Designing an antibody against a bacterial head-tail adaptor protein

How does an antibody grip a surface where arginines and lysines lie among acidic groups, hydrophobic side chains and exposed backbone? This site on a bacterial head-tail adaptor protein poses that problem: burying a polar group costs energy unless the binder supplies a partner.

Target sequence: MYYLRPGNLYKDFVIEPLMAEKSTTGRAATKYDTESRQLLRGVLSDASPEVIERFSQNAHPVTHQIVQRGKPKAKDGDRLILENRAYYVEGVDPLGNLGLYTLYYVQQREDTHNGN

Starting antibody Fv: VH: QVQLQQSGAELVRAGSSVKMSCKASGYILSNHKLNWVKQRPGQGLEWIGYILASYDLVSYNEKFKGKTTLTVDRSSSTAYMQLRSLTSEDAAVYFCARMPSGYLSPEEIEKLSWGQGTTLTVSS VL: DIQMTQTTSSLSASLGDRVTISCRASQDPMYEVNWYQQKPDGTVKLLIYYASKLQSGVPSRFSGSGSGTDYSLTISNLEHEDIATYFCQQEDENSATFGGGTKLEIK

Modelled complex:
Amino acid sequence: MYYLRPGNLYKDFVIEPLMAEKSTTGRAATKYDTESRQLLRGVLSDASPEVIERFSQNAHPVTHQIVQRGKPKAKDGDRLILENRAYYVEGVDPLGNLGLYTLYYVQQREDTHNGN
Amino acid sequence: QVQLQQSGAELVRAGSSVKMSCKASGYILSNHKLNWVKQRPGQGLEWIGYILASYDLVSYNEKFKGKTTLTVDRSSSTAYMQLRSLTSEDAAVYFCARMPSGYLSPEEIEKLSWGQGTTLTVSS
Amino acid sequence: DIQMTQTTSSLSASLGDRVTISCRASQDPMYEVNWYQQKPDGTVKLLIYYASKLQSGVPSRFSGSGSGTDYSLTISNLEHEDIATYFCQQEDENSATFGGGTKLEIK
């Protein structure tokens, strides 16, 4: 585990929280909060083969992992933006809930910077 | 060498607003946090907030929410801080600064610097 | 927010001395502690980042150390140019906090 060493591995991701939006038809539209954004400092890595298999039955397979120090700053359904890349949070593991580290299982999708 | 050049000293009436600038030379501000720091006469440094130009993302010290607005003009590599409803408590030197944050490439380490400060005097 | 405390507000030392300036964090900042020098003319520059890494162009007589909540800046072989106020600073991705500063004078 290399998330204990600061330096060239840490990146600051923009957290865009998932919003629930009430619609007149009773169907929710997926939206992300782009006005109340904060940063999340984490280390990005490819998902391990074990993690890929663990999430293989999901509608959104996991491609990467992000390790953050401290308690969770993002939740399931949020997206994390690094430059032109978006990483959608598919799972959050607070690693025994001790407040030391948080692991995010994420799916990288195509560039969302130019789209909504 | 990267430099942050701040606008000149300001003398402004209590109750009004002021907008000061910080221009980066030698790079574009787009993916770099630009911090603002307050220092009252004879006192220490107090963090106001930062702006991250590429996302138009701001983070404020809670003490300064409502008092300050941070903006950036990416085309001119110039950041701005506006202070509103000025009182004698706002009389200070204000710095812009690029400070360590997360990963620092060799190129990014070389761009860490402080502006020279802008002195704000508030008249009654 | 993490509070940064420098209990020594000023100190006086002789040329050639070694001094240590202390800084305590209210919570573990995980080595995200920086040190700045403010000269009497008001100019500020970074000396040390990540608790112990020396910024380019800073003399090697400056060093930083610490762990947990306790951090320090050490200046060896003091020179006249070291007359300044020294601030520690904690940083995370969304905020920053400065210590109160330690003014160094040379006898």
């Amino acid at each position: 585990m290399y998330y204990l060493r600061p330096g060239n591995l840490y990146k600051d991701f923009v957290i865009e929280p998932l919003m629930a939006e009430k619609s007149t038809t009773g169907r929710a539209a997926t939206k992300y909060d782009t006005e109340s954004r904060q940063l999340l400092r984490g280390v990005l890595s490819d998902a391990s083969p074990e993690v890929i298999e663990r999430f293989s039955q999901n509608a959104h397979p996991v491609t990467h992992q992000i390790v953050q120090r401290g308690k969770p700053k993002a939740k399931d359904g949020d997206r994390l933006i690094l430059e032109n890349r978006a990483y959608y949070v598919e799972g959050v593991d607070p690693l025994g809930n001790l407040g030391l580290y948080t692991l995010y299982y994420v799916q990288q999708r195509e560039d969302t910077h130019n789209g909504n | 060498q990267v430099q942050l050049q701040q606008s000149g000293a300001e003398l402004v009436r209590a109750g009004s607003s002021v907008k000061m600038s910080c221009k980066a030379s030698g790079y574009i501000l787009s993916n770099h946090k630009l911090n603002w720091v307050k220092q009252r006469p004879g006192q220490g440094l107090e963090w106001i907030g930062y702006i991250l130009a590429s996302y138009d993302l701001v983070s404020y010290n809670e003490k300064f929410k409502g008092k300050t607005t941070l903006t950036v003009d990416r085309s001119s590599s110039t950041a701005y801080m506006q202070l509103r409803s000025l009182t004698s408590e706002d009389a200070a030197v204000y710095f812009c600064a690029r400070m360590p944050s997360g990963y620092l490439s060799p190129e990014e380490i070389e761009k860490l610097s402080w502006g020279q400060g802008t002195t704000l005097t508030v008249s009654s | 927010d993490i509070q940064m405390t420098q209990t020594t507000s000023s100190l006086s030392a002789s040329l050639g001395d070694r001094v240590t300036i202390s800084c305590r964090a209210s919570q573990d900042p995980m080595y995200e502690v920086n040190w700045y020098q403010q000269k009497p003319d008001g100019t500020v520059k970074l000396l040390i980042y990540y608790a112990s890494k020396l910024q380019s162009g800073v003399p090697s007589r400056f060093s930083g150390s610490g762990s947990g909540t306790d951090y320090s800046l050490t200046i060896s072989n003091l020179e006249h140019e070291d007359i300044a106020t020294y601030f520690c600073q904690q940083e995370d991705e969304n905020s920053a906090t400065f210590g109160g500063g330690t003014k160094l004078e040379i006898k």

All structures and outcomes here come from computation, and none has been confirmed by experiment. Binder residues carry H: or L: for the heavy or light chain, target residues have no prefix, and numbering is sequential along each chain. Each candidate is compared with the parent, the best design so far.

1. Problem: How would you characterise the impact of H:L57Q and H:Y103F on the bound state? Solution: It is predicted to be destabilised, so the parent stays. In CDR-H2, H:Leu57 rests against Val14 and Arg37, while glutamine keeps only Arg37. In CDR-H3, H:Phe103 retains the backbone hydrogen bond with Tyr10 and adds packing from Asn8 to Tyr10, but H:Ser101 loses its bond to Arg41. Either mutation could be responsible.

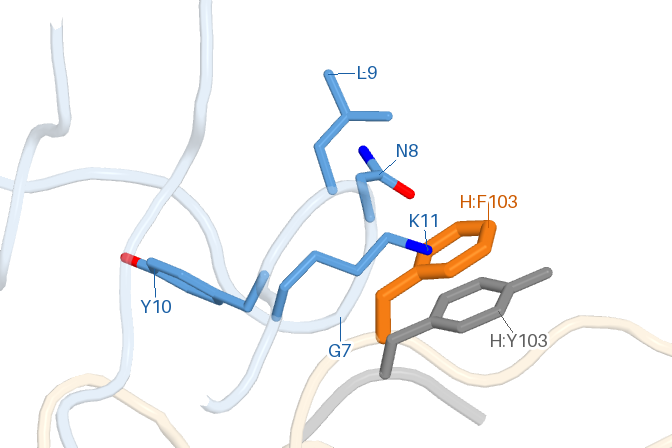
H:Y103F near Asn8, Leu9 and Tyr10, with the old side chain gray, the new one orange and target residues blue. Each close-up shows one of several predicted models, with close polar atoms joined by dashes; the text follows the consensus of the predictions, so the two can differ.

2. Problem: If the binder carried H:L52I, H:L57R and H:G102D, would binding get stronger? Solution: No, it is predicted to weaken greatly, and the candidate is dropped. In the parent, H:Leu52 grazes Leu39 and H:Gly102 grazes Arg41. The candidate has no reliable bound structure, so repulsion between H:Arg57 and Arg37 is only one possible cause.

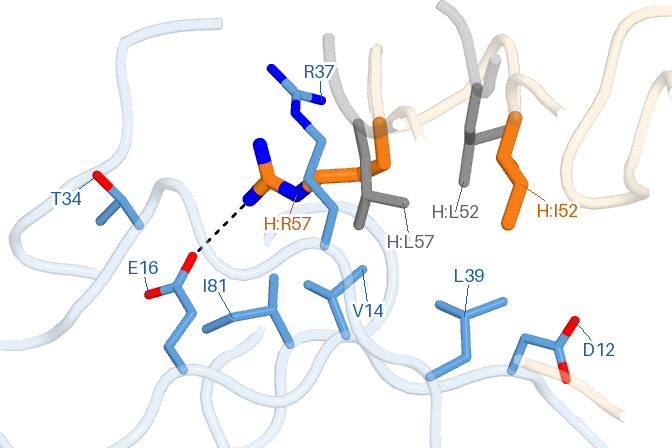
H:L57R and H:L52I near Val14, Arg37 and Leu39.

3. Problem: Does binding rise after H:G102A? Solution: Yes, predicted binding rises, and this becomes the parent. Where glycine hardly reaches Arg41, alanine nestles against Pro6, Tyr10 and Arg41 and forms a backbone hydrogen bond with Gly7. H:Tyr103 trades its backbone bond for packing on Tyr10 and Asp12, and H:Ser101 releases Arg41. The added methyl probably fills a small gap and restrains the loop.

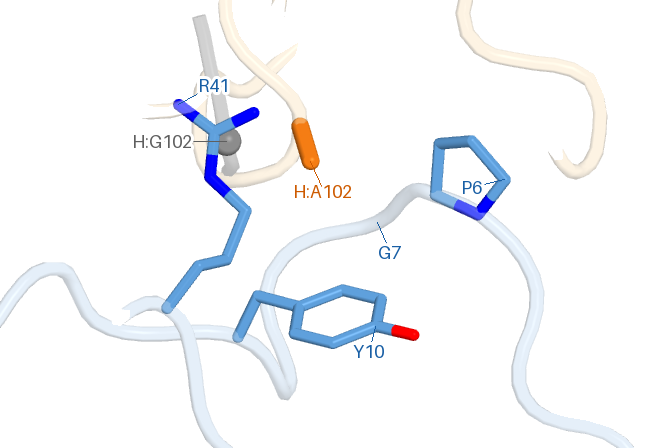
H:G102A among Pro6, Gly7, Tyr10 and Arg41.

4. Problem: What would you expect from L:Y50W, L:E93W and L:N94Y? Solution: Expect much weaker binding, so the parent stands. There, L:Tyr50 touches Pro6, L:Glu93 bonds to the Arg41 backbone and pairs with Lys73, and L:Asn94 bonds to the Leu39 backbone. Large rings may crowd this close polar fit along CDR-L3, though the candidate's placement is too uncertain to show it.

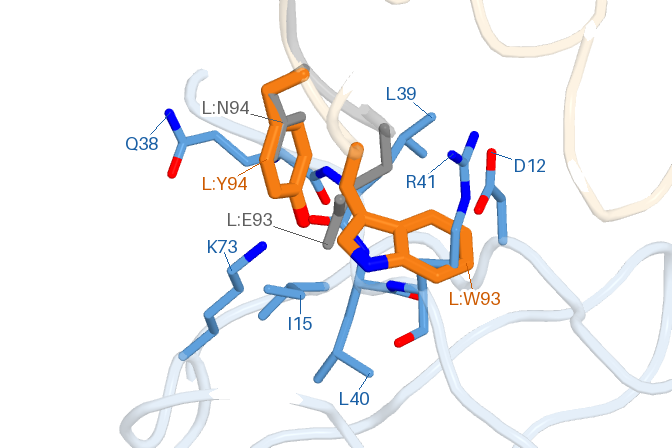
L:E93W and L:N94Y, laid onto the parent's pose, near Leu39, Arg41 and Lys73.

5. Problem: Would a candidate with H:Y103R, L:Y31T and L:E93Q be preferred over the parent? Solution: No, the parent is predicted to bind far better and is kept. The mutations remove the H:Tyr103 ring from Tyr10 and Asp12, the L:Tyr31 ring from Tyr3, Arg5 and Pro6, and the charge facing Lys73. No dependable complex emerges, and these losses cannot be separated.

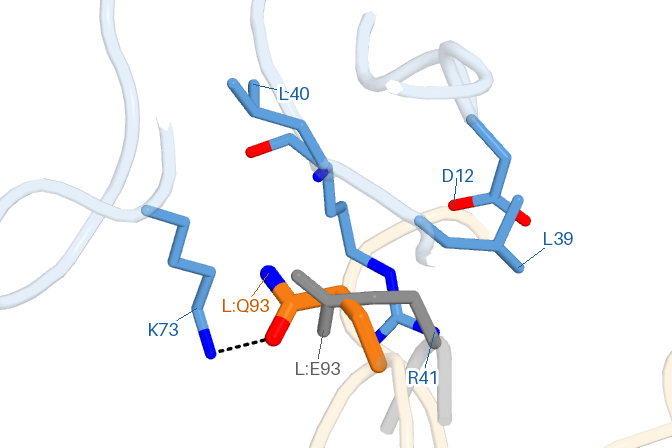
L:E93Q near Leu39, Arg41 and Lys73.

6. Problem: With H:L57I, L:M30D and L:N94D, does the antibody bind less or more avidly? Solution: More avidly, by prediction, and all three are carried forward. H:Ile57 leaves Val14 to lie along Arg37, Gln38 and Leu39. In CDR-L1, L:Asp30 gives up methionine's contact with Tyr3, stays against Arg69 and hydrogen-bonds to Tyr10. L:Asp94 exchanges the Leu39 contacts for a salt bridge with Lys73. H:Ala102 loses Pro6 and Gly7. The acids plausibly suit their basic neighbours, but no single mutation can claim the gain.

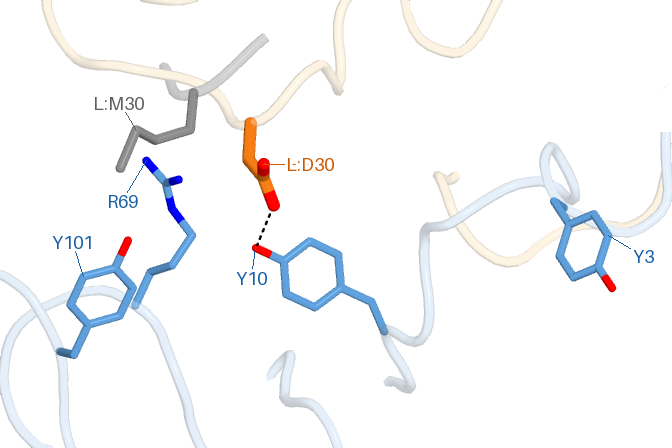
L:M30D near Tyr3, Tyr10 and Arg69.

7. Problem: How do H:S101Y and L:D30Y affect the bound state? Solution: Its computed stability is essentially unaltered, so neither is kept. Like the serine, H:Tyr101 only skims the target. L:Tyr30 keeps Arg69 but loses Tyr10, while L:Glu32 gains a salt bridge with Arg69 and H:Tyr103 regains its backbone bond with Tyr10. Gains and losses may cancel.

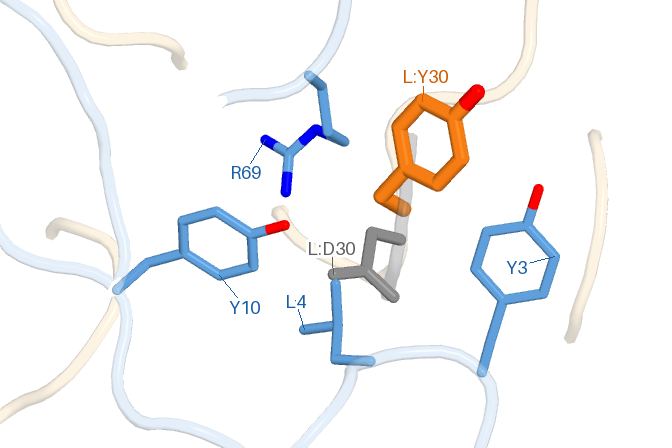
L:D30Y near Tyr10 and Arg69.

8. Problem: If the binder carried L:Y50E, would it hold the target more strongly? Solution: No, predicted binding stays about the same, and the parent remains. In CDR-L2, the tyrosine now just brushes Gly7 and Asn8, whereas glutamate hydrogen-bonds to the side chain and backbone of Asn8. These bonds perhaps only repay the cost of taking water away from a carboxylate.

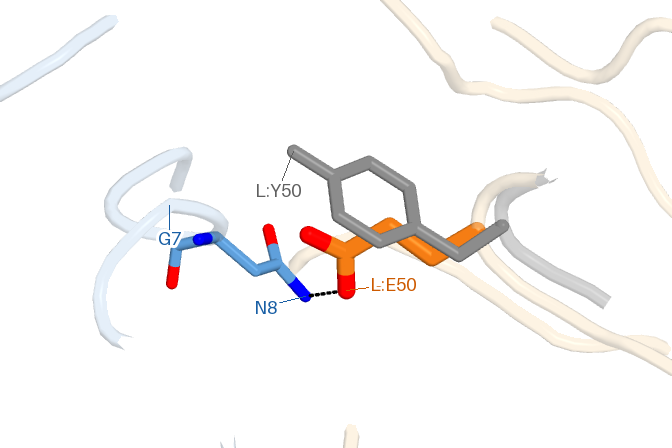
L:Y50E beside Gly7 and Asn8.

9. Problem: Does binding rise after H:A102E and L:E93M? Solution: No, it falls steeply in the prediction, and both are discarded. Glutamate may be too large for alanine's place against Tyr10, and methionine cannot reproduce the L:Glu93 salt bridge with Lys73. Without a trustworthy structure, both explanations remain tentative.

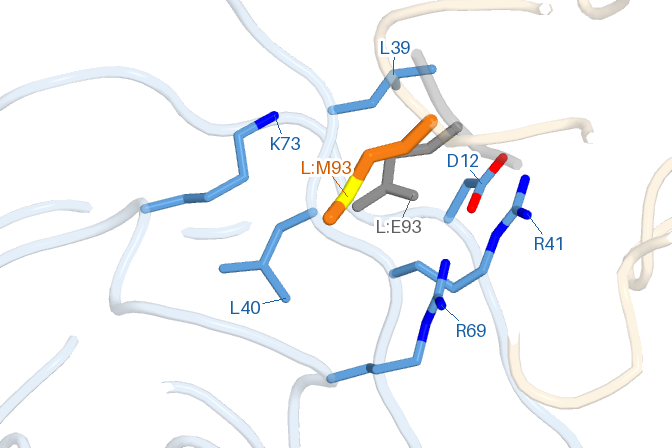
L:E93M near Leu39, Arg41 and Lys73.

10. Problem: What would you expect if L:D28T were applied? Solution: Expect roughly unchanged binding, with no change of parent. L:Asp28 hydrogen-bonds to Arg69 through its backbone, while threonine makes no lasting contact. That bond may matter little, or small shifts in CDR-H3, including H:Ala102 reaching Lys11, may compensate.

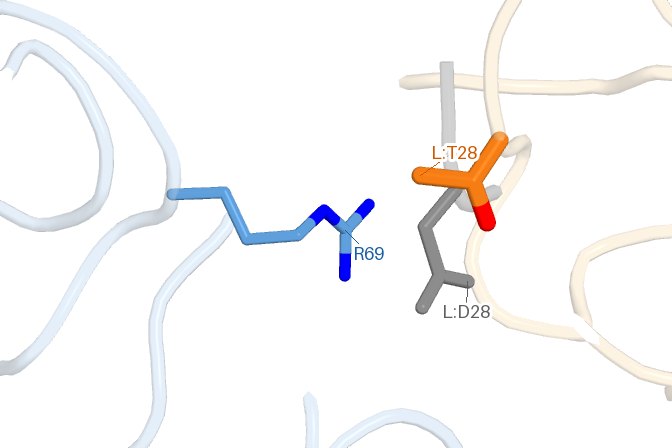
L:D28T beside Arg69.

11. Problem: Would a candidate with H:K33N and L:E91K be preferred for engaging the target? Solution: No, the parent has far better predicted binding and stays. Its H:Lys33, in CDR-H1, pairs with Asp12, and its L:Glu91, in CDR-L3, pairs with Arg41. The candidate removes both charged partners and cannot be placed with confidence. A lysine facing Arg41 is probably repelled, although that mutation is not tested alone.

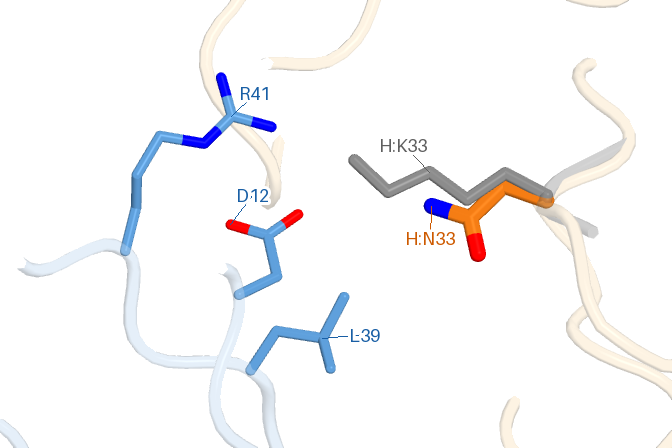
H:K33N, laid onto the parent's pose, near Asp12 and Arg41.

12. Problem: Do H:Y50L, H:L52Y and L:D92K make binding less or more avid? Solution: Much less avid, as modelled, so none is retained. In the parent, H:Leu52 sits against Leu39, while H:Tyr50 and L:Asp92 lie at the fringes of Leu39 and Arg41 respectively. No clear binding mode survives. Crowding at Leu39 and added positive charge near Arg41 are both plausible causes.

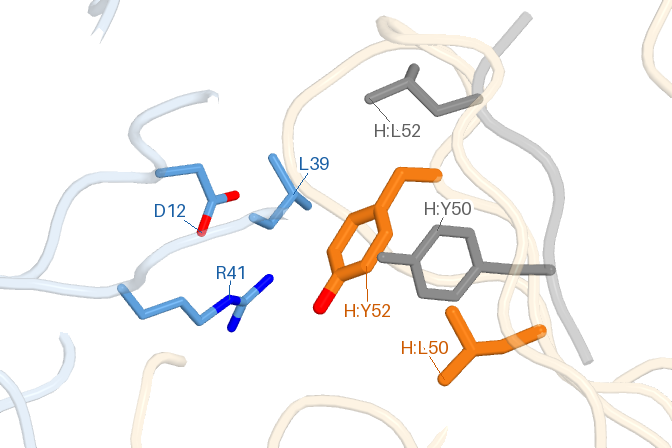
H:L52Y and H:Y50L near Asp12, Leu39 and Arg41.

13. Problem: What is the impact of H:Y103W on the bound state? Solution: It is predicted to be about as stable, and the parent is unchanged. Tyrosine touches and hydrogen-bonds to Asp12, whereas tryptophan leans on Asn8 and makes a backbone bond with Tyr10. The salt bridge from H:Lys33 to Asp12 also disappears, which suggests that it is replaceable.

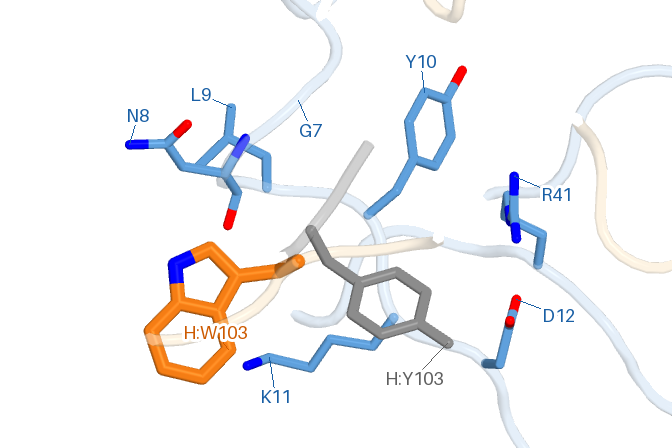
H:Y103W near Asn8, Tyr10 and Asp12.

14. Problem: Would H:Y103F with L:E91R strengthen binding? Solution: No, predicted binding weakens sharply, and the pair is rejected. Phenylalanine lacks tyrosine's hydroxyl for bonding to Asp12, and arginine confronts Arg41 with a like charge where there was a salt bridge. The new contacts are uncertain, but the parallel with candidate 11 points toward the charge reversal.

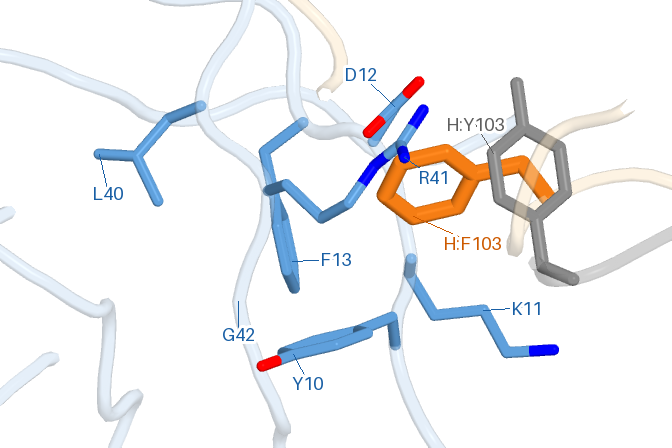
H:Y103F, laid onto the parent's pose, near Tyr10, Asp12 and Arg41.

15. Problem: Does binding rise with H:A102N and L:D92E? Solution: No, computed binding falls, so the parent holds. H:Asn102 meets Tyr10 as alanine does, and L:Glu92 remains on the edge of Arg41. Elsewhere, L:Glu32 pairs with Arg69, and L:Glu91 gains a backbone bond to Arg41 but approaches the like-charged Asp12. These contacts do not clearly explain the decline.

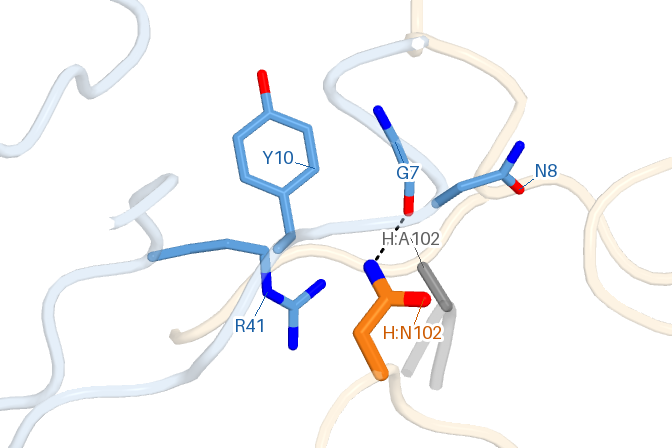
H:A102N near Gly7, Tyr10 and Arg41.

16. Problem: What would you expect from H:Y103N together with L:E93P? Solution: Expect stronger binding, and both are adopted. H:Asn103 fits against Lys11 and Asp12 and bonds to the Asp12 backbone. H:Ala102 gains the same neighbours and H:Ser101 bonds to Arg41, although H:Lys33 loses its salt bridge. L:Pro93 keeps the packing on Leu39 and Arg41 without glutamate's polar bonds. Proline may stiffen CDR-L3 while L:Asp94 serves Lys73, and the smaller asparagine may let CDR-H3 settle, but their contributions are not isolated.

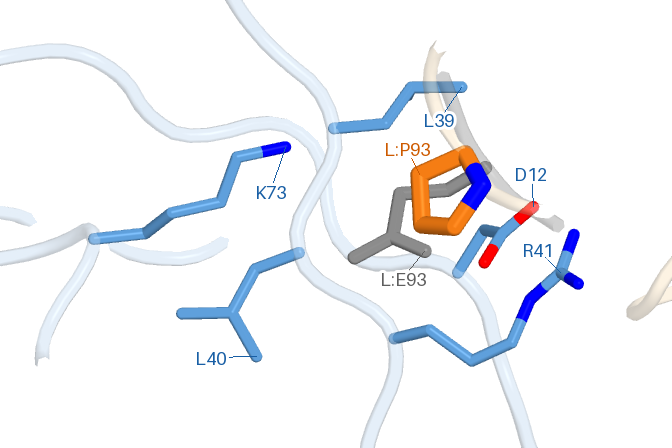
L:E93P near Leu39, Arg41 and Lys73.

Candidate 16 is the best design overall, carrying H:L57I, H:G102A, H:Y103N, L:M30D, L:E93P and L:N94D. It has a confidently modelled interface and is predicted to bind far better than the starting antibody.

Final sequence: VH: QVQLQQSGAELVRAGSSVKMSCKASGYILSNHKLNWVKQRPGQGLEWIGYILASYDIVSYNEKFKGKTTLTVDRSSSTAYMQLRSLTSEDAAVYFCARMPSANLSPEEIEKLSWGQGTTLTVSS VL: DIQMTQTTSSLSASLGDRVTISCRASQDPDYEVNWYQQKPDGTVKLLIYYASKLQSGVPSRFSGSGSGTDYSLTISNLEHEDIATYFCQQEDPDSATFGGGTKLEIK

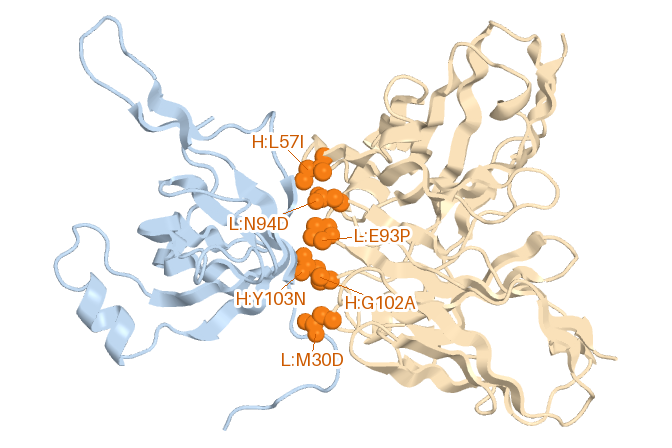
The final complex, with the target pale blue, the binder pale orange and side chains that differ from the start as orange spheres.

What does this target want from a binder? The predictions favor an acidic light chain facing its basic residues: L:Glu32 and L:Glu91 at Arg41, L:Asp94 at Lys73, and L:Asp30 against Tyr10 and Arg69. They also favor nonpolar packing around Leu39, supplied by H:Leu52, H:Ile57 and L:Pro93, with H:Tyr55 covering Val14 and Arg37. In CDR-H3, compact side chains suit the surface formed by Lys11, Asp12 and Arg41: H:Ala102, the only gain shown by a lone mutation, flanked by the hydrogen-bonding H:Ser101 and H:Asn103.

The warnings are less certain because they come from combined mutations. The predictions disfavor positive charge at L:91, L:92 or H:57, side chains larger than alanine at H:102, and bulky rings at H:52, L:93 or L:94. Extra hydrogen bonds at the rim, such as those to Asn8, need not improve predicted binding.